Designing a minibinder against a Spirochaetota transcriptional repressor

The site on this transcriptional repressor from Spirochaetota mixes nonpolar side chains with charged and hydrogen-bonding ones, spread over helices and strands. A binder must cover the nonpolar surface while replacing the water it strips from polar groups. All structures and binding outcomes here come from computation, and none from experiment.

Target sequence: MTKARKAVLEVLRTAERPLSASEISSLVSHCCDPVTIYRTLHYLEDKGLADSFVLHCTEHGTERYFTLLAPGEASFAHHHWFHCEHCHQFIDLGDCRIGTLVDAYQEELGIRVTGHTLYLTGVCPACSSVGGNGQEHDHRGHKSQSE

Starting binder, 94 residues: GLMDIFRKTAEKATGVDASGMSSAEIAQQLADNFEKISDFLESELKKALKSGEDEKLTLKALEVLNHAKKYKDNKKIVKDFFEMLLEDIEEAQQ

Here is the predicted structure of the unmutated complex.
Amino acid sequence: MTKARKAVLEVLRTAERPLSASEISSLVSHCCDPVTIYRTLHYLEDKGLADSFVLHCTEHGTERYFTLLAPGEASFAHHHWFHCEHCHQFIDLGDCRIGTLVDAYQEELGIRVTGHTLYLTGVCPACSSVGGNGQEHDHRGHKSQSE
Amino acid sequence: GLMDIFRKTAEKATGVDASGMSSAEIAQQLADNFEKISDFLESELKKALKSGEDEKLTLKALEVLNHAKKYKDNKKIVKDFFEMLLEDIEEAQQ
């Protein structure tokens, strides 16, 4: 396993939320250059060791976010995520819940589904309780008003 | 195509015809002029995405552009990202 692959896998293994390619590159900048990390993430995704989705953030722009797909944890390896439009934090929605819907389409249409992408965006509980009185921003790349 | 967007952007930055430039030369010009051209390049890529042609490559180009913005003060890194991207585009469109 290359030095870059080991470093990226370790960062993803310890992460408690999806990380962008730029965040991962920053965390491993001591050992690997950014282009190498970008190519490494693409490699891991192609091998089914990482999953990704593209998130459009008004604060940070459009970036691809990555999570680990560890082989021993494949049964819950793809969690779905919520992203708050105001404070930009992630909430883990847990295991994929659309299996029944996918099964129904496969039966009705005779298709074989090999993947899907799902993430949710909106307003988290903390930002909702501010009453929607304006834009929230904090030092983690967002600002939010406490209630 | 998609390569034409990058040549057009290099021409906009330098005032010089880019039709004969290699991927490395285009990447160098884009990196040298990155802050000047990044908004224009992003706008052109978003237009290309709406057209639907080369959607996968266009999304990759937007991702690379946004990623390169984090390194705007390091022209070598920005050039490396563009060179990687342009080589991938040439392989797909040959």

Initially, binder helix 3 meets target A21, S22, P34, Y38, T62 and R64, while helix 4 covers target P34, V35, Y38 and R39. Each design is compared with the parent sequence, the best so far. Edits always refer to the binder.

1. H67->K with M84->F is predicted to bind much more weakly. In the parent sequence, H67 lies against target A21 and S22 and hydrogen-bonds to the S22 backbone, while M84 covers target V35, Y38 and R39. No reliable complex emerges, so either the added charge or the rigid ring could be responsible.

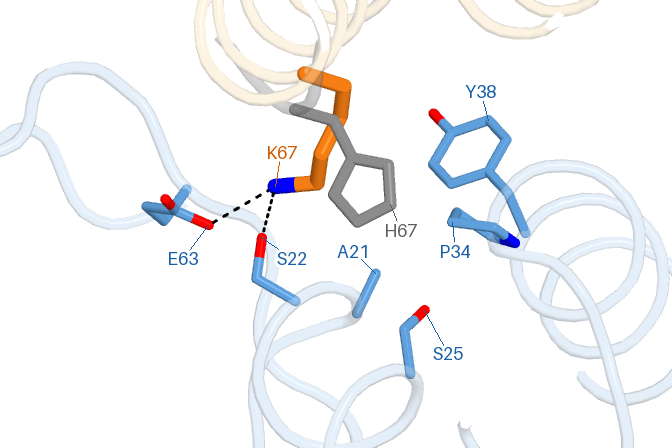
H67->K near target A21, S22 and Y38, with the old side chain gray, the new one orange and target residues blue. Only one of the repeated predictions is pictured each time, with dashes for its possible hydrogen bonds; the text goes by what most predictions agree on, which may be fewer bonds.

2. With E63->D, V64->L, K70->L and Y71->K, all in helix 3, predicted affinity falls. Binder E63 ordinarily hydrogen-bonds to target Y38 and forms a salt bridge with target R64, and the shorter aspartate may not reach both. The other edits alter contacts with target Y38, S22 and P34, and the uncertain placement leaves the cause open.

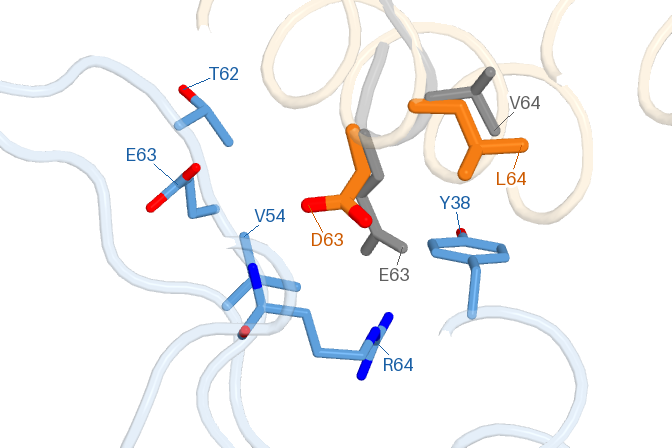
E63->D and V64->L, overlaid on the parent pose, near target Y38 and R64.

3. The combination E63->Q, H67->F, I77->L and F81->Y is strongly disfavored by the calculation. Glutamine lacks the charge that pairs with target R64, and the edits at 77 and 81 reshape the nonpolar surface over target P34. Without a dependable pose, these effects cannot be separated from that of F67.

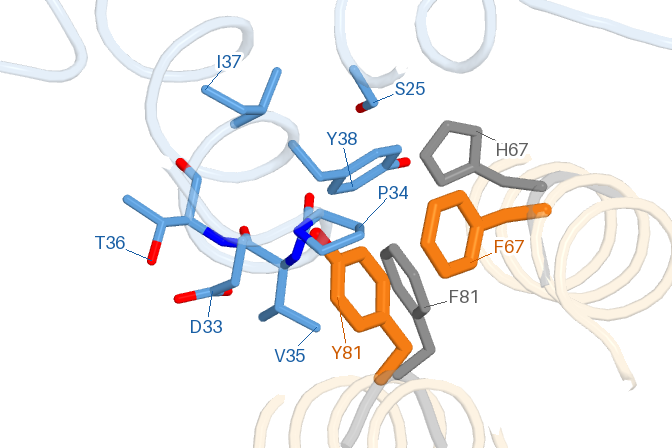
F81->Y and H67->F, overlaid on the parent pose, near target P34, V35 and Y38.

4. H67->M with D73->Y is predicted to boost binding greatly, and becomes the parent sequence. Methionine gives up the hydrogen bond to target S22 but still touches A21 and S22, perhaps fitting better as a flexible, nonpolar chain. Loop residue 73 makes no lasting target contact before or after, though an indirect contribution is possible. Binder L62 now meets target T62, N66 bonds to the target H60 backbone, and K70 pairs with target E63.

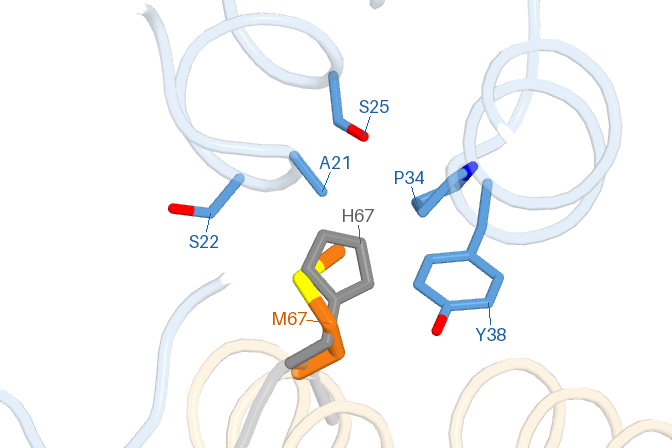
H67->M beside target A21, S22, P34 and Y38.

5. E63->W with D88->S gives a far poorer predicted binder. Both edits remove acids that pair with target arginines, E63 with R64 and D88 with R39. Lost charge pairing is a plausible cause, as is tryptophan's bulk, but the model offers no trustworthy arrangement to inspect.

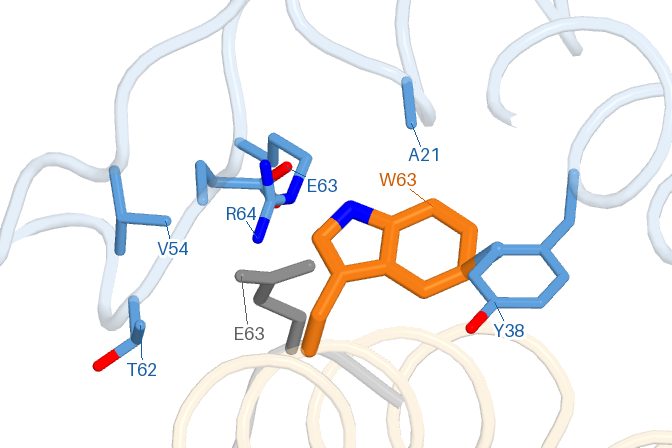
E63->W near target Y38 and R64.

6. Under E63->K, N66->T, I77->V and E87->Y, predicted affinity falls steeply. Lysine brings a positive charge to a position facing target R64. The other edits replace the asparagine bonded to target H60, shorten the side chain over P34 and remove an acid grazing R39. The binder finds no settled position, so repulsion remains an inference.

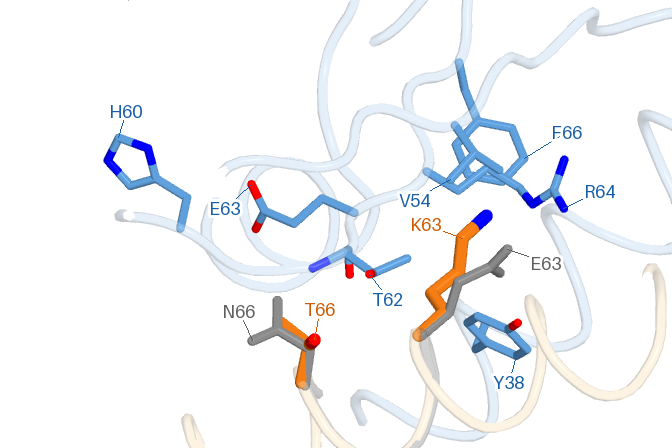
E63->K and N66->T, overlaid on the parent pose, near target H60, T62 and R64.

7. A design carrying K60->F, E63->K, F81->W and D88->S is predicted to bind far more weakly. K60 only brushes target Y38, whereas F81 covers P34, V35 and Y38. With both arginine partners also removed and the pose unresolved, little can be concluded about either new ring.

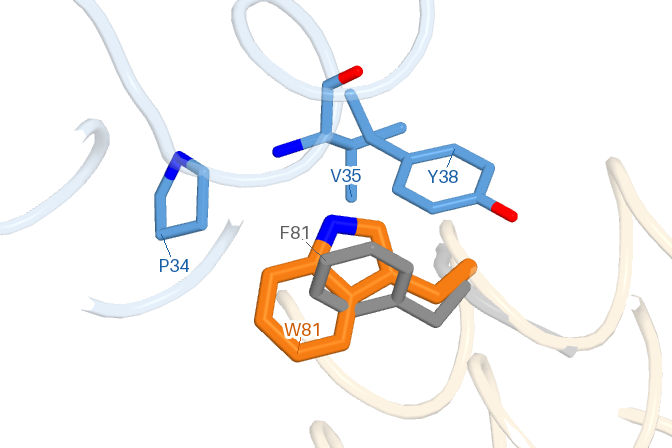
F81->W, overlaid on the parent pose, near target P34, V35 and Y38.

8. L59->T with E63->A is predicted to diminish binding sharply. Alanine loses the links to target Y38 and R64 and only skims T62, and the salt bridge from binder D88 to target R39 also disappears. T59 trades a faint contact with target H56 for packing against V54, which apparently cannot compensate.

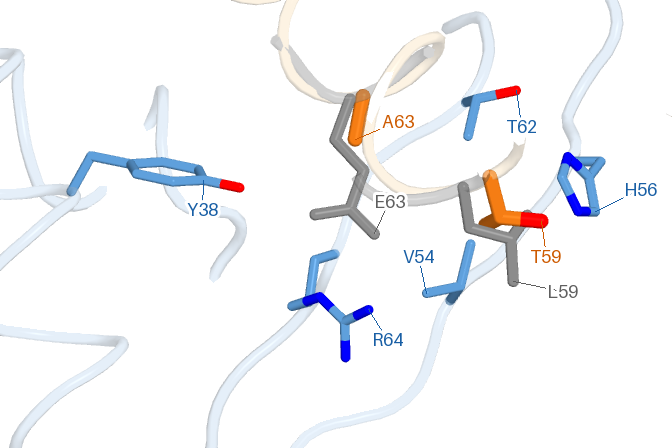
E63->A and L59->T near target Y38, V54 and R64.

9. With E42->R, K46->E, K60->N and Y71->N, predicted affinity rises, and all four edits are carried forward. In helix 2, R42 stays clear of the target, while E46 newly hydrogen-bonds to the side chain and backbone of target T62. N60 bonds to target R64, replacing a lysine that may have repelled it, and N71 still touches P34. Binder L49 and L59 gain contacts with target T62 and V54. Some contacts go, including the bond from binder E63 to target Y38, but the new polar pairings plausibly outweigh them.

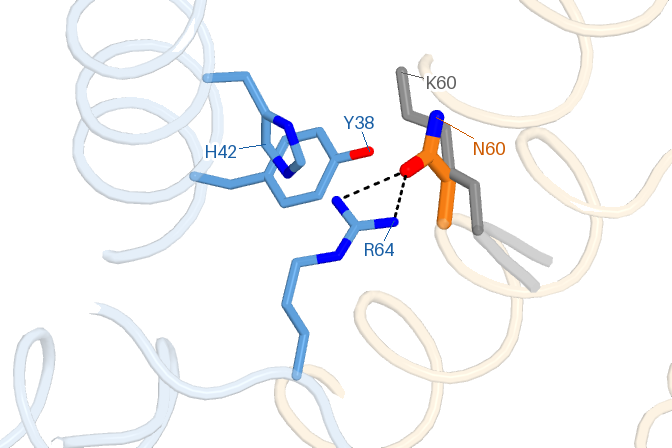
K60->N near target Y38, H42 and R64.

10. S23->P with E87->K leaves predicted affinity essentially unchanged. Neither position, in helices 2 and 4 respectively, holds a persistent target contact before or after, which may explain why a proline and a charge reversal are tolerated. The parent sequence is retained.

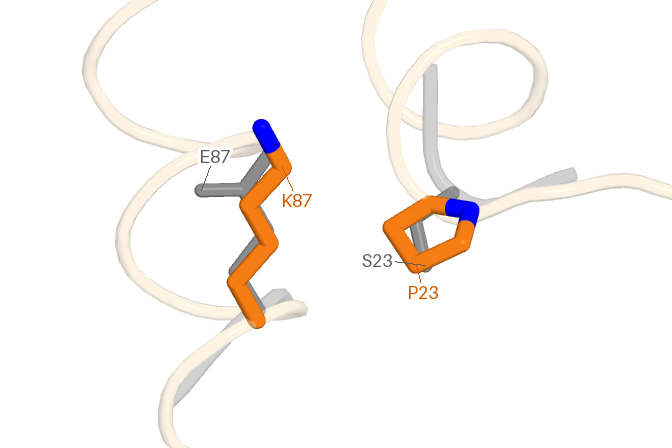
S23->P and E87->K, with no target residue close enough to draw.

11. The calculation strongly disfavors E63->K with F81->Y. In this parent, binder E63 nestles among target A21, Y38, R64 and F66, hydrogen-bonding to H42 while keeping its salt bridge. Lysine would oppose target R64, and tyrosine adds a hydroxyl near nonpolar P34 and V35. No credible pose is available to distinguish the two effects.

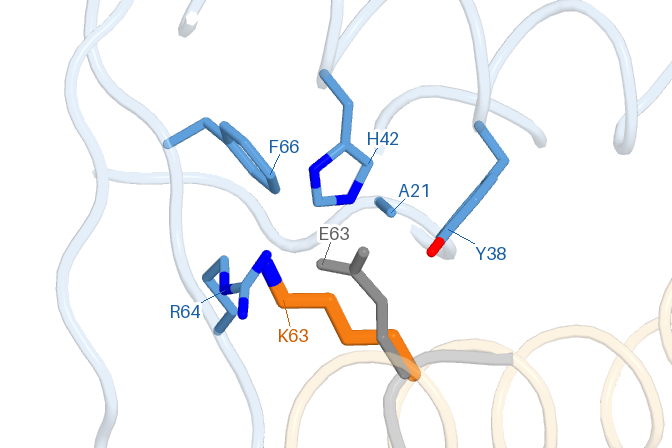
E63->K, overlaid on the parent pose, near target Y38, H42 and R64.

12. R42->F, E46->R, N66->S and F81->M together make a poorer predicted binder. R46 loses the hydrogen bonds to target T62, a possible cause, and F42 scarcely reaches target G61. S66 bonds to target S22 and E63 but no longer to the T62 backbone. M81 keeps target P34 and V35 while releasing Y38.

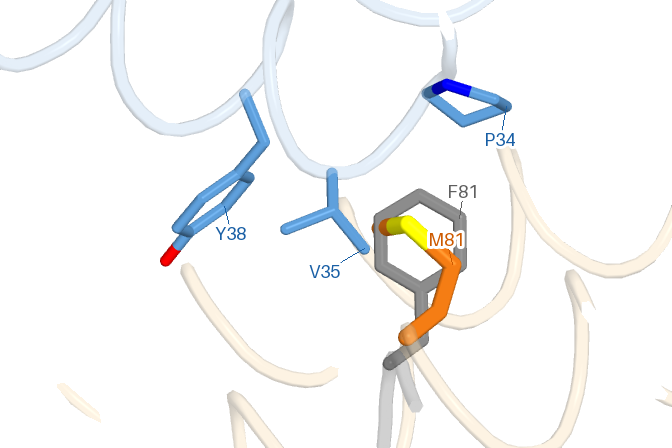
F81->M beside target P34, V35 and Y38.

13. L59->Y with D80->A is predicted to bind much more weakly. Tyrosine keeps target V54, adds H56 and T62, and hydrogen-bonds to H56, while position 80 remains marginal to target V35. These contacts do not explain the loss, and show that a more extensive interface need not be favored.

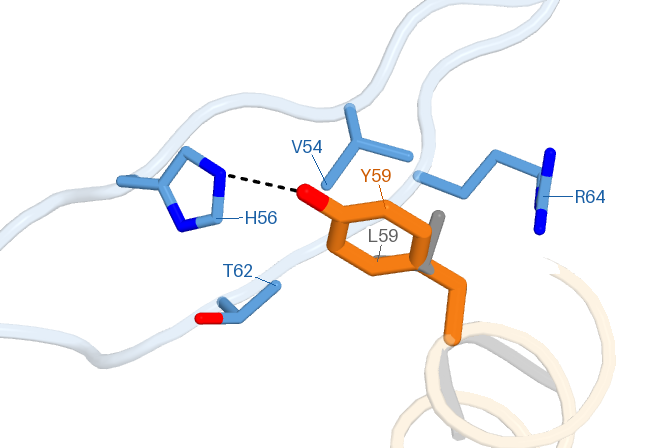
L59->Y near target V54, H56 and T62.

14. L59->I with F81->M is predicted to bind more tightly, and becomes the parent sequence. Branched isoleucine keeps target V54 and also reaches R64. As in design 12, M81 covers target P34 and V35, binder M67 regains target S22, and N71 leaves P34. Methionine at 81 thus appears compatible with the site, although neither edit can be credited alone.

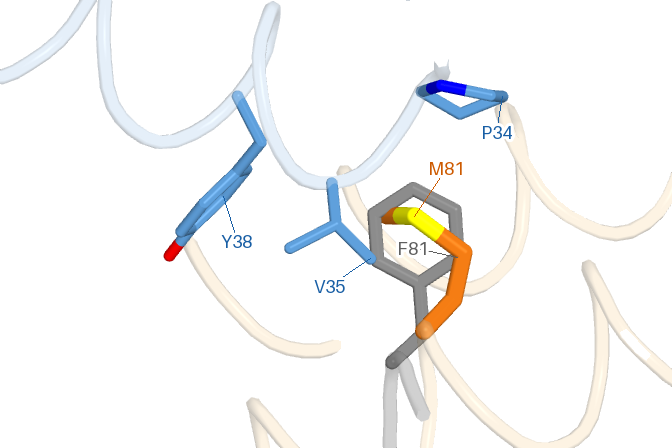
F81->M near target P34, V35 and Y38.

15. For I59->K, N60->L, M67->E and D88->E, predicted affinity drops markedly. The edits put a positive charge near target R64, remove a hydrogen bond to it, and lengthen the acid facing R39. Glutamate also replaces a methionine lying among target A21, S22, P34 and Y38, where burying charge is probably costly. The binding geometry is too uncertain to confirm this.

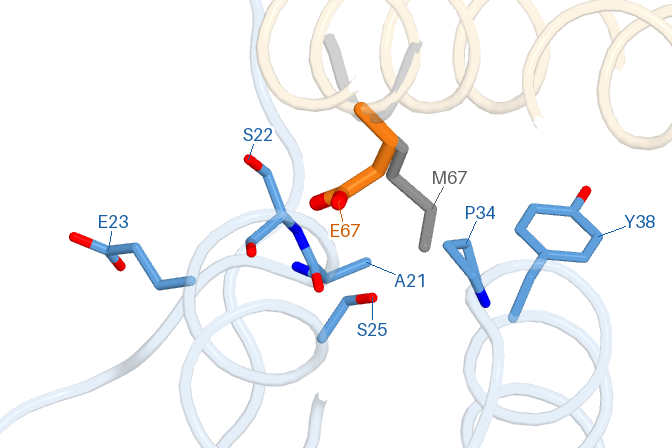
M67->E, overlaid on the parent pose, near target A21, S22, P34 and Y38.

Design 14 is the best overall, with a confidently modelled interface and much higher predicted affinity than the start. It carries E42->R, K46->E, L59->I, K60->N, H67->M, Y71->N, D73->Y and F81->M.

Final sequence: GLMDIFRKTAEKATGVDASGMSSAEIAQQLADNFEKISDFLRSELEKALKSGEDEKLTINALEVLNMAKKNKYNKKIVKDMFEMLLEDIEEAQQ

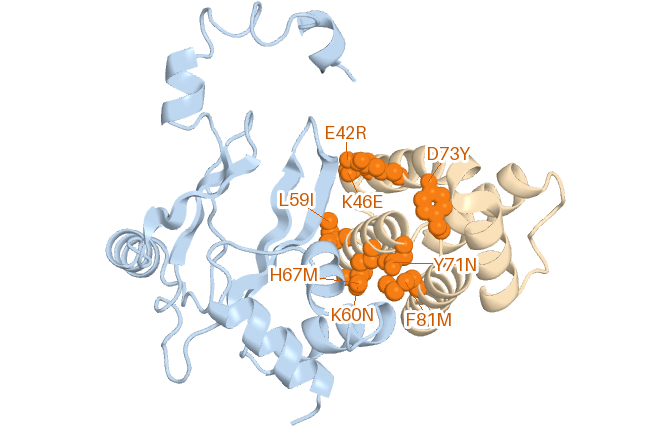
The final complex, with the target pale blue, the binder pale orange and side chains that differ from the start as orange spheres.

The predictions favor nonpolar cover over target A21, P34, V35 and Y38, supplied by binder V64, I77 and methionines at 67, 81 and 84. On the target's strands, they favor isoleucine at binder 59 against V54, and leucines at 49 and 62 against T62. The preferred polar partners are binder E63 for target R64 and H42, N60 for R64, E46 for T62, and D88 for R39.

Replacing binder E63 is the clearest thing to avoid, since every design that does so is a poorer predicted binder. Charge at 67, tyrosine at 59 and larger rings at 81 also appear only in disfavored designs. Because no edit is tested alone, these preferences are inferences from combinations.